An antibody Fv against a PqqD family protein

The starting design was an antibody Fv that sat against a PqqD family protein from Candidatus Thiomargarita nelsonii, mainly through its heavy-chain loops. All structures and binding effects described here came from a prediction model, and none from laboratory measurement.

Target: MKTNKPSRKSDILLQEIGNEVFLYDPSKGNLHVLNPTAILVWNQCDGEHTLTEIEENLRENFQVADEIELHSDVIEIVQNFTELGVLSNNEVING

Starting design: VH: EVQLVESGGGLVQPGGSLRLSCAASGFNFFSYAMSWVRQAPGKGLEWVSVIYINGNTNYADSVKGRFTISRHNSKNTLYLQMNSLRAEDTAVYYCARGLRRNSVWGQGTTVTVSS VL: DIVMTQSPSFLSASVGDRVTITCRASQGNSKKLAWYQQKPGKAPKLLIYAADKLHSGVPSRFSGSGSGTEFTLTISSLQPEDFATYYCQQSYSSQQTTFGQGTKLEIK

The two are predicted to dock like this:
């Protein structure tokens, strides 16, 4: 598995409606509700940040005790974005 | 373009109150912690307060109990309510994105506390 | 709490010089250190974060190093636009941050 820099598809919109935040995929017509952690991860999925850097950004913007482990949470969120089809394809070709 | 623009500074007497605003544009405001940092004339930078995305706050000891940071996400606006102002609160007040990695700063608004 | 001490407080140098500014923390074990440049009448600009990572758009003549209690900012070949005041910033906890007192870099 390669360390990658996840990148959102350019046509996916982040919208606030009422007190909730959504990803809107106009090609599929889907809406996906994001919690605050997922919003921060999404904003860092610009092709320029590693998963470790995304975790550091979470710690900058949330009041999180240093002993709380976030790495697996970041991986899970990015995997969920991949499953939703909202990220550009980043296949790992490695033996 | 990513921007922060402060307003609301001015001249105020000791014991008075003032409310600063910081208008954000060009980024998803609701996704970032926001800070106030001040700089007294001829002095260095002093962190004042932070508000996190979940609404939790923290303050420098010098302003606790007198200053209140708040945000209005749908207006992309950060606020600092300053009460019981003292001469030593005289400074340029900057809003900045983040807590300890301040990548975006406003140009500041000047608060002068004088008789 | 953490006290940040910069040295020197004042530095005079010529264009083309290599300069080094040191930031010393009263407590160590963190690379959560940033460096800022501030010109008179202007807001600070982020140069370095995480002790040694160059912020986007910052010239490569700027570099940072260090860990624990001692951190340095180096300008490898001083340019006319680099005359400014420099601040370090460290956060030992996730809740607060502290700036150093500043280093003023002037033309010799």
């Amino acid at each position: 598995m390669k360390t990658n820099k996840p990148s959102r598809k350019s046509d996916i919109l982040l919208q606030e409606i009422g007190n909730e935040v959504f990803l809107y995929d106009p090609s599929k017509g889907n809406l996906h509700v994001l919690n605050p952690t997922a919003i921060l991860v999404w904003n860092q999925c610009d092709g320029e940040h590693t998963l470790t850097e995304i975790e550091e950004n979470l710690r900058e913007n949330f009041q999180v005790a240093d002993e709380i482990e976030l790495h697996s949470d970041v991986i899970e969120i990015v995997q969920n974005f991949t499953e939703l089809g909202v990220l550009s394809n980043n296949e790992v070709i490695n033996g | 373009e990513v921007q922060l623009v402060e307003s609301g500074g001015g001249l105020v007497q000791p014991g008075g109150s003032l409310r600063l605003s910081c208008a954000a544009s060009g980024f998803n405001f609701f996704s970032y912690a926001m800070s106030w940092v001040r700089q007294a004339p001829g002095k260095g930078l002093e962190w004042v307060s932070v508000i996190y995305i979940n609404g939790n706050t923290n303050y420098a000891d010098s302003v606790k109990g007198r200053f209140t940071i708040s945000r209005h996400n749908s207006k992309n606006t950060l606020y600092l309510q300053m009460n019981s102002l003292r001469a030593e609160d005289t400074a340029v007040y900057y809003c900045a994105r983040g807590l300890r990695r301040n990548s975006v700063w406003g140009q500041g608004t000047t608060v002068t506390v004088s008789s | 709490d953490i006290v940040m001490t910069q040295s020197p407080s004042f530095l005079s140098a010529s264009v083309g010089d290599r300069v080094t500014i040191t930031c010393r923390a009263s407590q160590g074990n963190s690379k959560k250190l940033a460096w800022y440049q501030q010109k008179p009448g202007k807001a600070p600009k982020l140069l370095i974060y995480a002790a040694d990572k160059l912020h986007s758009g910052v010239p490569s003549r700027f570099s940072g190093s260090g860990s624990g209690t001692e951190f340095t900012l180096t300008i490898s070949s001083l340019q006319p636009e680099d005359f400014a005041t420099y601040y370090c910033q460290q956060s030992y906890s996730s809740q607060q941050t502290t700036f150093g007192q500043g280093t003023k870099l002037e033309i010799k």

Numbering runs sequentially along each chain. The interface centred on the end of a target helix and the following loop, R59 to D66. Heavy L99, R100 and R101 hydrogen-bonded through their backbones to target E60, with which R100 also formed a salt bridge. Heavy A33 met target N61, while heavy Y52, I53 and N56 covered target F62 and Q63. To one side, heavy F30 rested on target V21 and I39. Light S94 bonded to the backbone of target V64, light Q95 lay against target Q63, and light K32 and K53 paired with target D66 and E53, respectively.

1. With heavy Y52I + heavy L99K + light S94I, predicted affinity was far lower than at the start. The model could not place this candidate reliably, leaving its contacts unknown. Removing the ring from target F62 and Q63 was one plausible cost, but the three edits could not be separated.

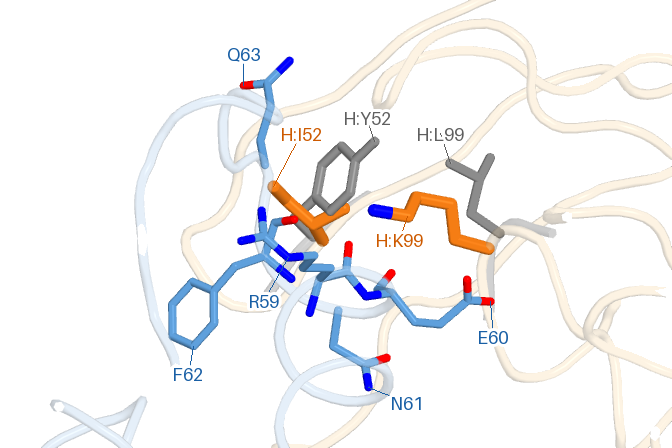
Heavy Y52I + L99K laid onto the earlier pose near target R59 to Q63, with old side chains gray, new ones orange and target residues blue. Here and below, any dashes link polar atoms that lie close in one sampled model; some don't hold up in repeat predictions, and the text doesn't count them.

2. Heavy Y32P + light Y92N + light S94Q was predicted to diminish binding, and the starting design stayed. No dependable pose emerged. Both tyrosines had only grazed the target, so they may have mattered more for loop shape, which proline in particular can alter.

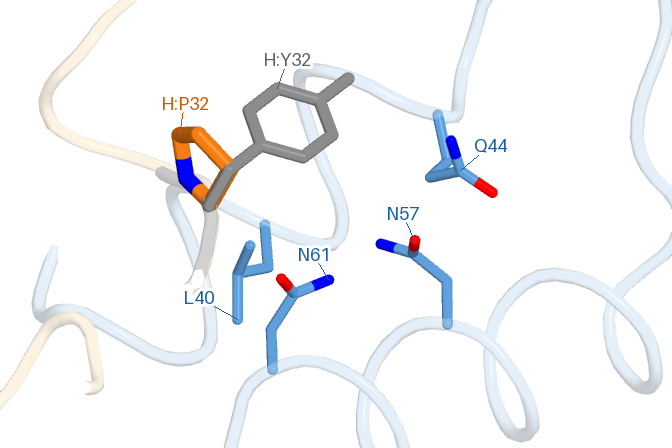
Heavy Y32P with target L40, Q44, N57 and N61.

3. Heavy Y52W + I53V gave higher predicted affinity and became the best design so far. The tyrosine had covered target F62 and Q63, and the broader tryptophan reached E60 and N61 too. Heavy V53 kept the contact with target F62 and added packing and a backbone-to-backbone hydrogen bond with N61, while heavy N58 gained a bond to target Q63. The pair apparently fitted the helix end more closely.

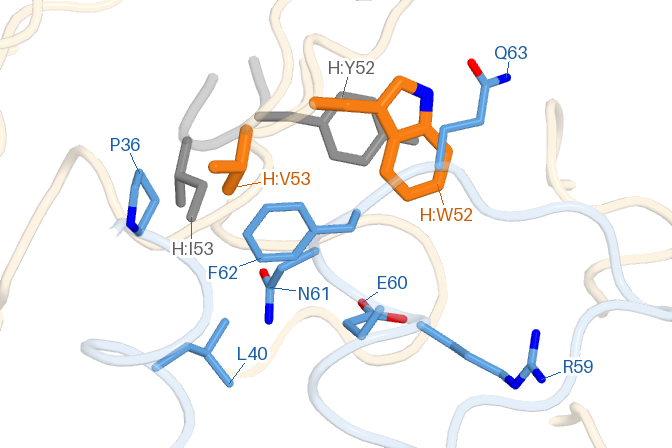
Heavy Y52W + I53V with target P36, L40 and R59 to Q63.

4. Predicted affinity was much lower with heavy W52Q + light S94G + light Q95D, which were dropped. The pose was uncertain. Both light residues had been peripheral in the best design so far, making the loss of the broad tryptophan surface a likely contributor.

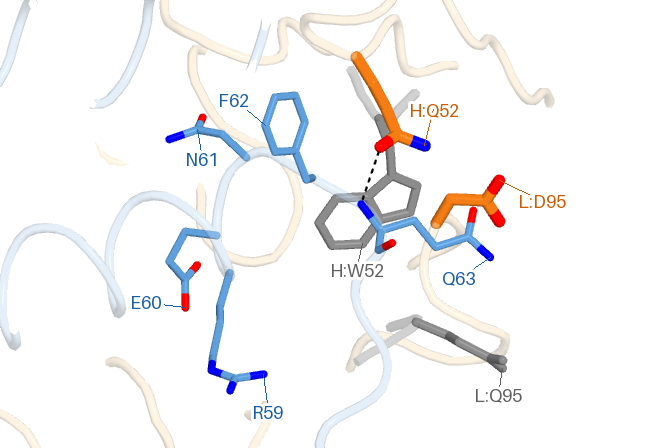
Heavy W52Q + light Q95D with target R59 to Q63.

5. Heavy W52G + R101D was predicted to diminish binding sharply and was not kept. Without a trustworthy pose, I can only infer the causes: glycine left no side chain to cover target E60 to Q63, and aspartate put negative charge at a position that had faced E60.

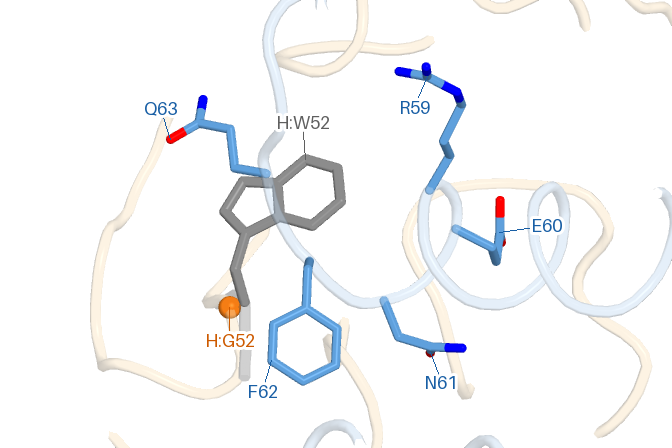
Heavy W52G laid onto the earlier pose near target R59 to Q63.

6. For heavy A33N + heavy R101H + light Q95H, predicted affinity was far lower, and the edits were discarded. The model found no convincing placement even with heavy W52 intact. Heavy A33 and R101 had lain against target N61 and E60, so reshaping both may have disturbed the central fit.

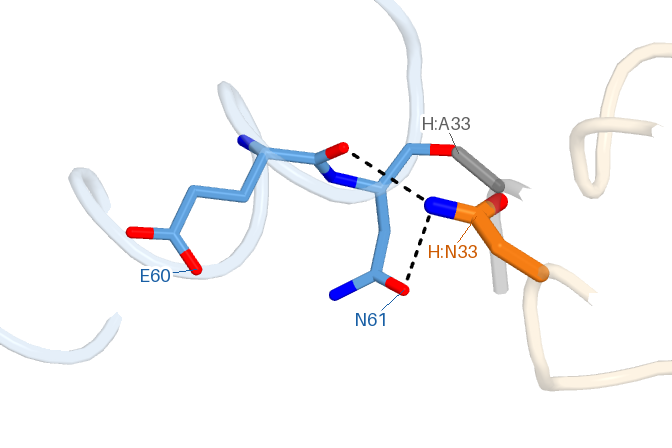
Heavy A33N with target E60 and N61.

7. Heavy F30L + W52M + L99A was predicted to diminish binding greatly and was set aside. Its pose was unresolved. The edits preserved hydrophobicity but removed the rings from target V21 and I39 and from E60 to Q63, suggesting that a greasy side chain alone was not enough.

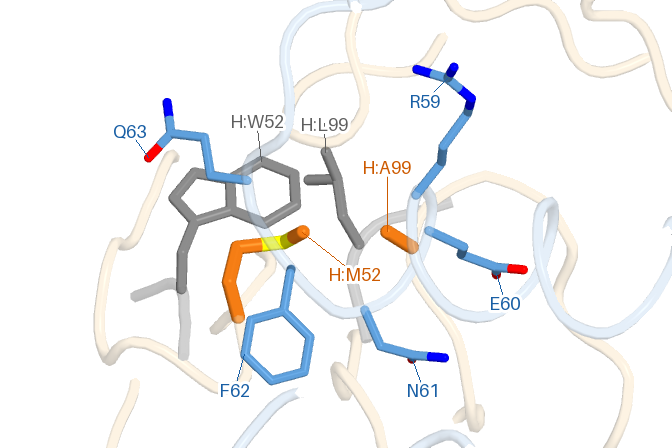
Heavy W52M + L99A with target R59 to Q63.

8. Heavy A33N + W52Y had lower predicted affinity and was not retained. The asparagine kept the contacts with target N61 and added a bond to the E60 backbone, but tyrosine covered only F62 and Q63. Heavy L99 and R101 lost their backbone bonds to target E60, which a new R101 salt bridge evidently did not make up for.

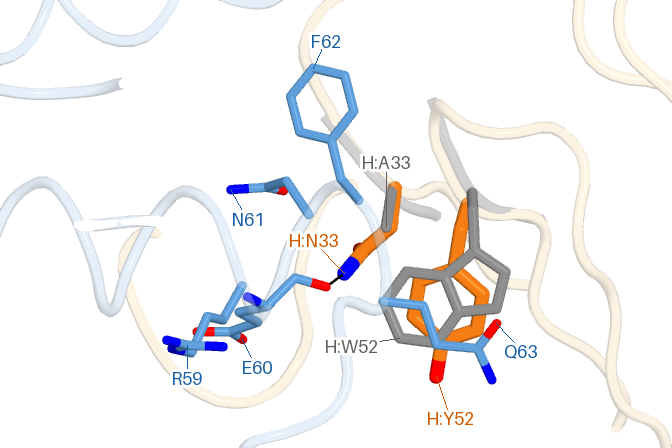
Heavy W52Y + A33N with target R59 to Q63.

9. Heavy W52Y + L99P left predicted affinity about the same, so the best design so far stood. Tyrosine packed only against target Q63, and proline traded the backbone bond to E60 for packing. New bonds from heavy N54 to target Q63 and the F62 backbone may have compensated. Comparison with candidate 8 cast suspicion on heavy A33N, without isolating it.

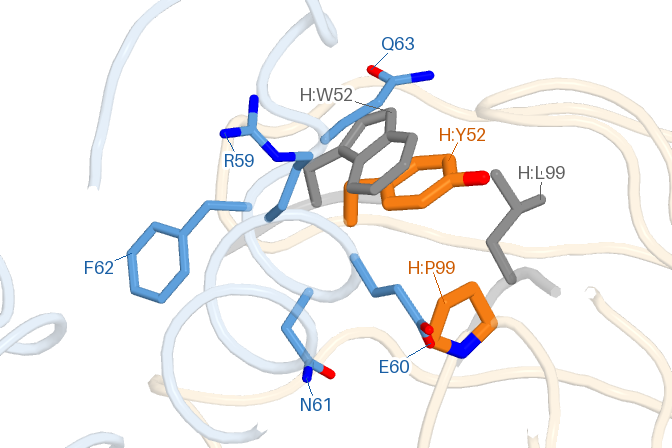
Heavy W52Y + L99P with target R59 to Q63.

10. With heavy L99Y + R101N, predicted affinity was essentially unchanged, and neither edit was adopted. Both positions kept their backbone bonds to target E60, and asparagine added a side-chain bond to it. Main-chain contacts can survive very different side chains, and heavy position 101 apparently did not require a positive charge.

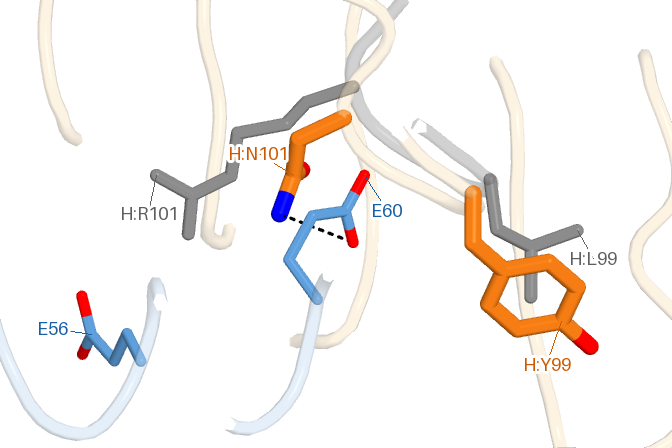
Heavy R101N + L99Y with target E56 and E60.

11. Heavy R101Y + light K53E was predicted to diminish binding and was dropped. Tyrosine lost the backbone bond to target E60 and only brushed that residue. Light K53 had by now been paired with target E56; the glutamate gave up that salt bridge and sat near target E53, probably repelling it. Either edit could have been responsible.

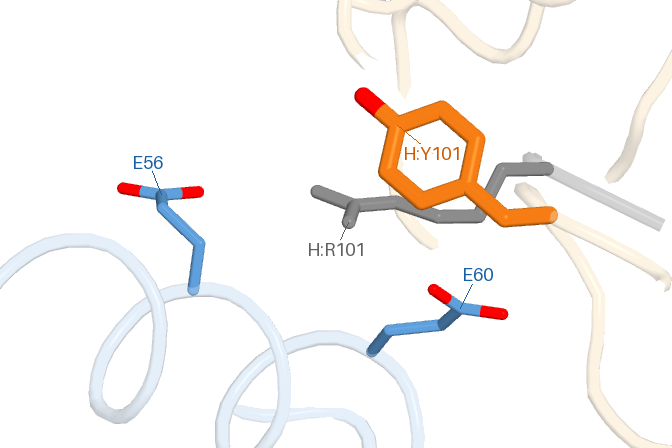
Heavy R101Y with target E56 and E60.

12. Predicted affinity held roughly level with heavy W52F + L99H + R100Y, which were not carried forward. Phenylalanine still met target E60 and Q63. Backbone bonds from the heavy 99 to 101 stretch to target E60 disappeared, but the new tyrosine lay against it. Heavy N54 bonded to target F62 and Q63, and light K53 paired with target E53, perhaps balancing the losses.

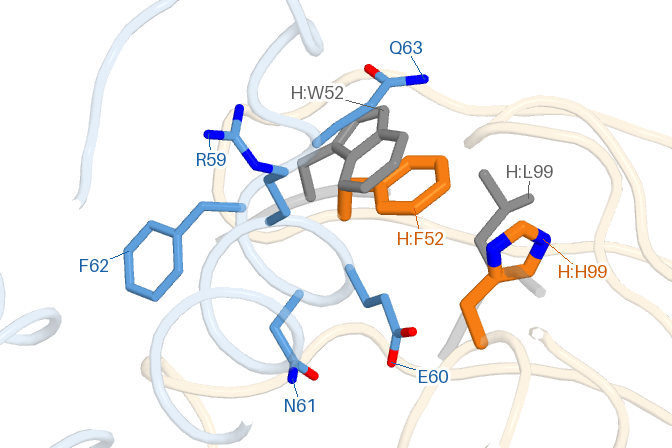
Heavy W52F + L99H with target R59 to Q63.

13. Heavy S31Y + heavy Y32E + light S94K gave lower predicted affinity and was discarded. Heavy Y31 gained packing against target I39 and N43, while heavy E32 remained marginal. Light K94 formed a salt bridge with target D66 but also approached R59. That repulsion, or the missing heavy Y32 ring, may have outweighed the gains.

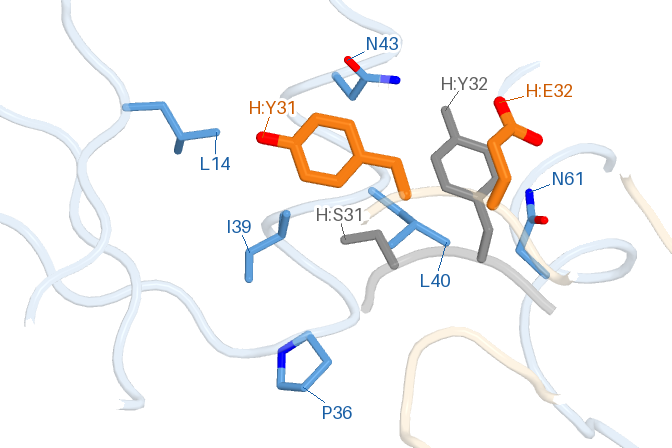
Heavy S31Y + Y32E with target L14, P36, I39, L40, N43 and N61.

14. Heavy S31I + N54Q was predicted to boost binding greatly and became the best design so far. Serine had only skimmed the target helix, whereas isoleucine settled against I39 and L40, a natural hydrophobic match. Glutamine, longer than asparagine, lay along target F62 and Q63 and bonded to the Q63 backbone. Both edits turned glancing contacts into close ones, so they may have shared the gain.

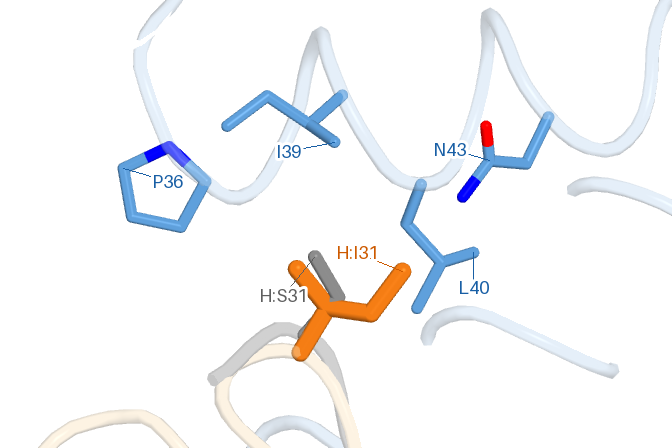
Heavy S31I with target P36, I39, L40 and N43.

15. Heavy R101K + light T97V made no appreciable difference to predicted affinity, and neither was kept. Lysine preserved the backbone bond to target E60, though not arginine's packing. Light position 97 had no steady contact before or after.

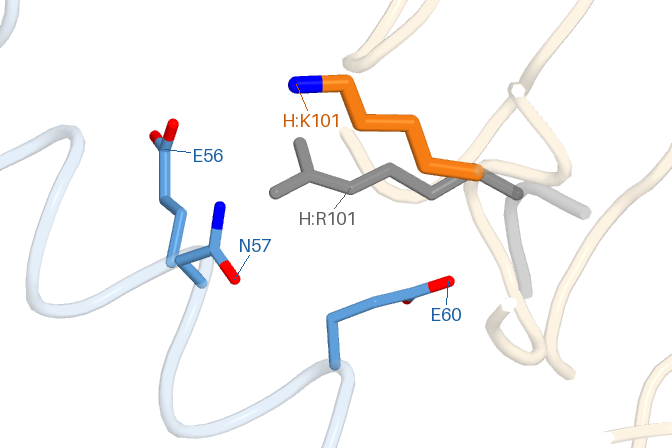
Heavy R101K with target E56, N57 and E60.

16. Predicted affinity was higher with heavy N28I + heavy F30R + light Q95S, and all three were kept. Arginine gave up phenylalanine's contact with target I39 but still lay against V21, and it hydrogen-bonded to the backbone of G18 and N19. Its long stem and polar tip seemed to suit a hydrophobic residue beside an exposed loop. Heavy I28 and light S95 touched only lightly, so the arginine was the likeliest contributor, though never tested alone.

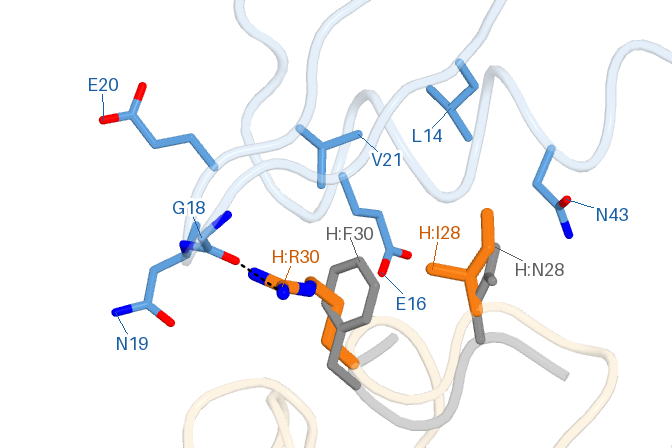
Heavy F30R + N28I with target L14, E16, G18 to V21 and N43.

Candidate 16 was the best overall, with a confidently modelled interface and far higher predicted affinity than the start. It carried heavy N28I + F30R + S31I + Y52W + I53V + N54Q and light Q95S.

Final design: VH: EVQLVESGGGLVQPGGSLRLSCAASGFIFRIYAMSWVRQAPGKGLEWVSVIWVQGNTNYADSVKGRFTISRHNSKNTLYLQMNSLRAEDTAVYYCARGLRRNSVWGQGTTVTVSS VL: DIVMTQSPSFLSASVGDRVTITCRASQGNSKKLAWYQQKPGKAPKLLIYAADKLHSGVPSRFSGSGSGTEFTLTISSLQPEDFATYYCQQSYSSSQTTFGQGTKLEIK

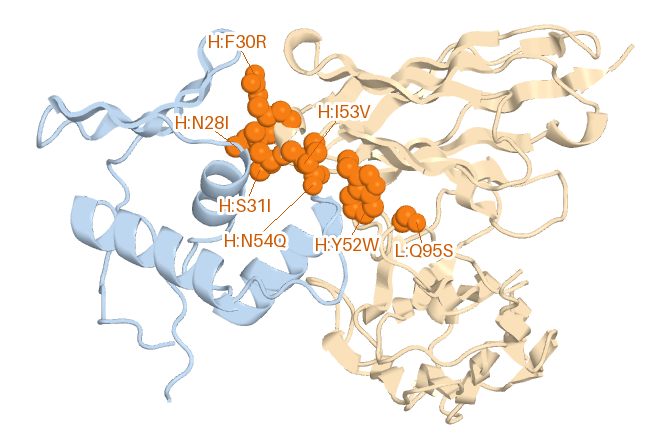
The whole final complex, with the target pale blue, the binder pale orange and side chains that differ from the start as orange spheres.

For this target, the predictions favored a close fit around E60 to Q63. That meant a small alanine at heavy 33, an aromatic ring at heavy 52, valine at heavy 53, and amides at heavy 54, 56 and 58 to bond with target Q63. Tryptophan at heavy 52 gave the widest coverage, although tyrosine and phenylalanine held level in some combinations. Heavy 99 to 101 engaged target E60 largely through backbone and accepted varied side chains, including asparagine or lysine at 101. Beside this core, the predictions favored isoleucine at heavy 31 against target I39 and L40, and arginine at heavy 30 reaching the G18 and N19 backbone. Light K32 retained its salt bridge with target D66.

They disfavored candidates with a nonaromatic residue at heavy 52, asparagine at heavy 33, or new acidic groups facing target E53, E56 and E60. Replacing heavy Y32 or light S94, or putting a ring at heavy 101, also accompanied losses. Because edits always came in groups, these cautions apply most securely to the combinations tried.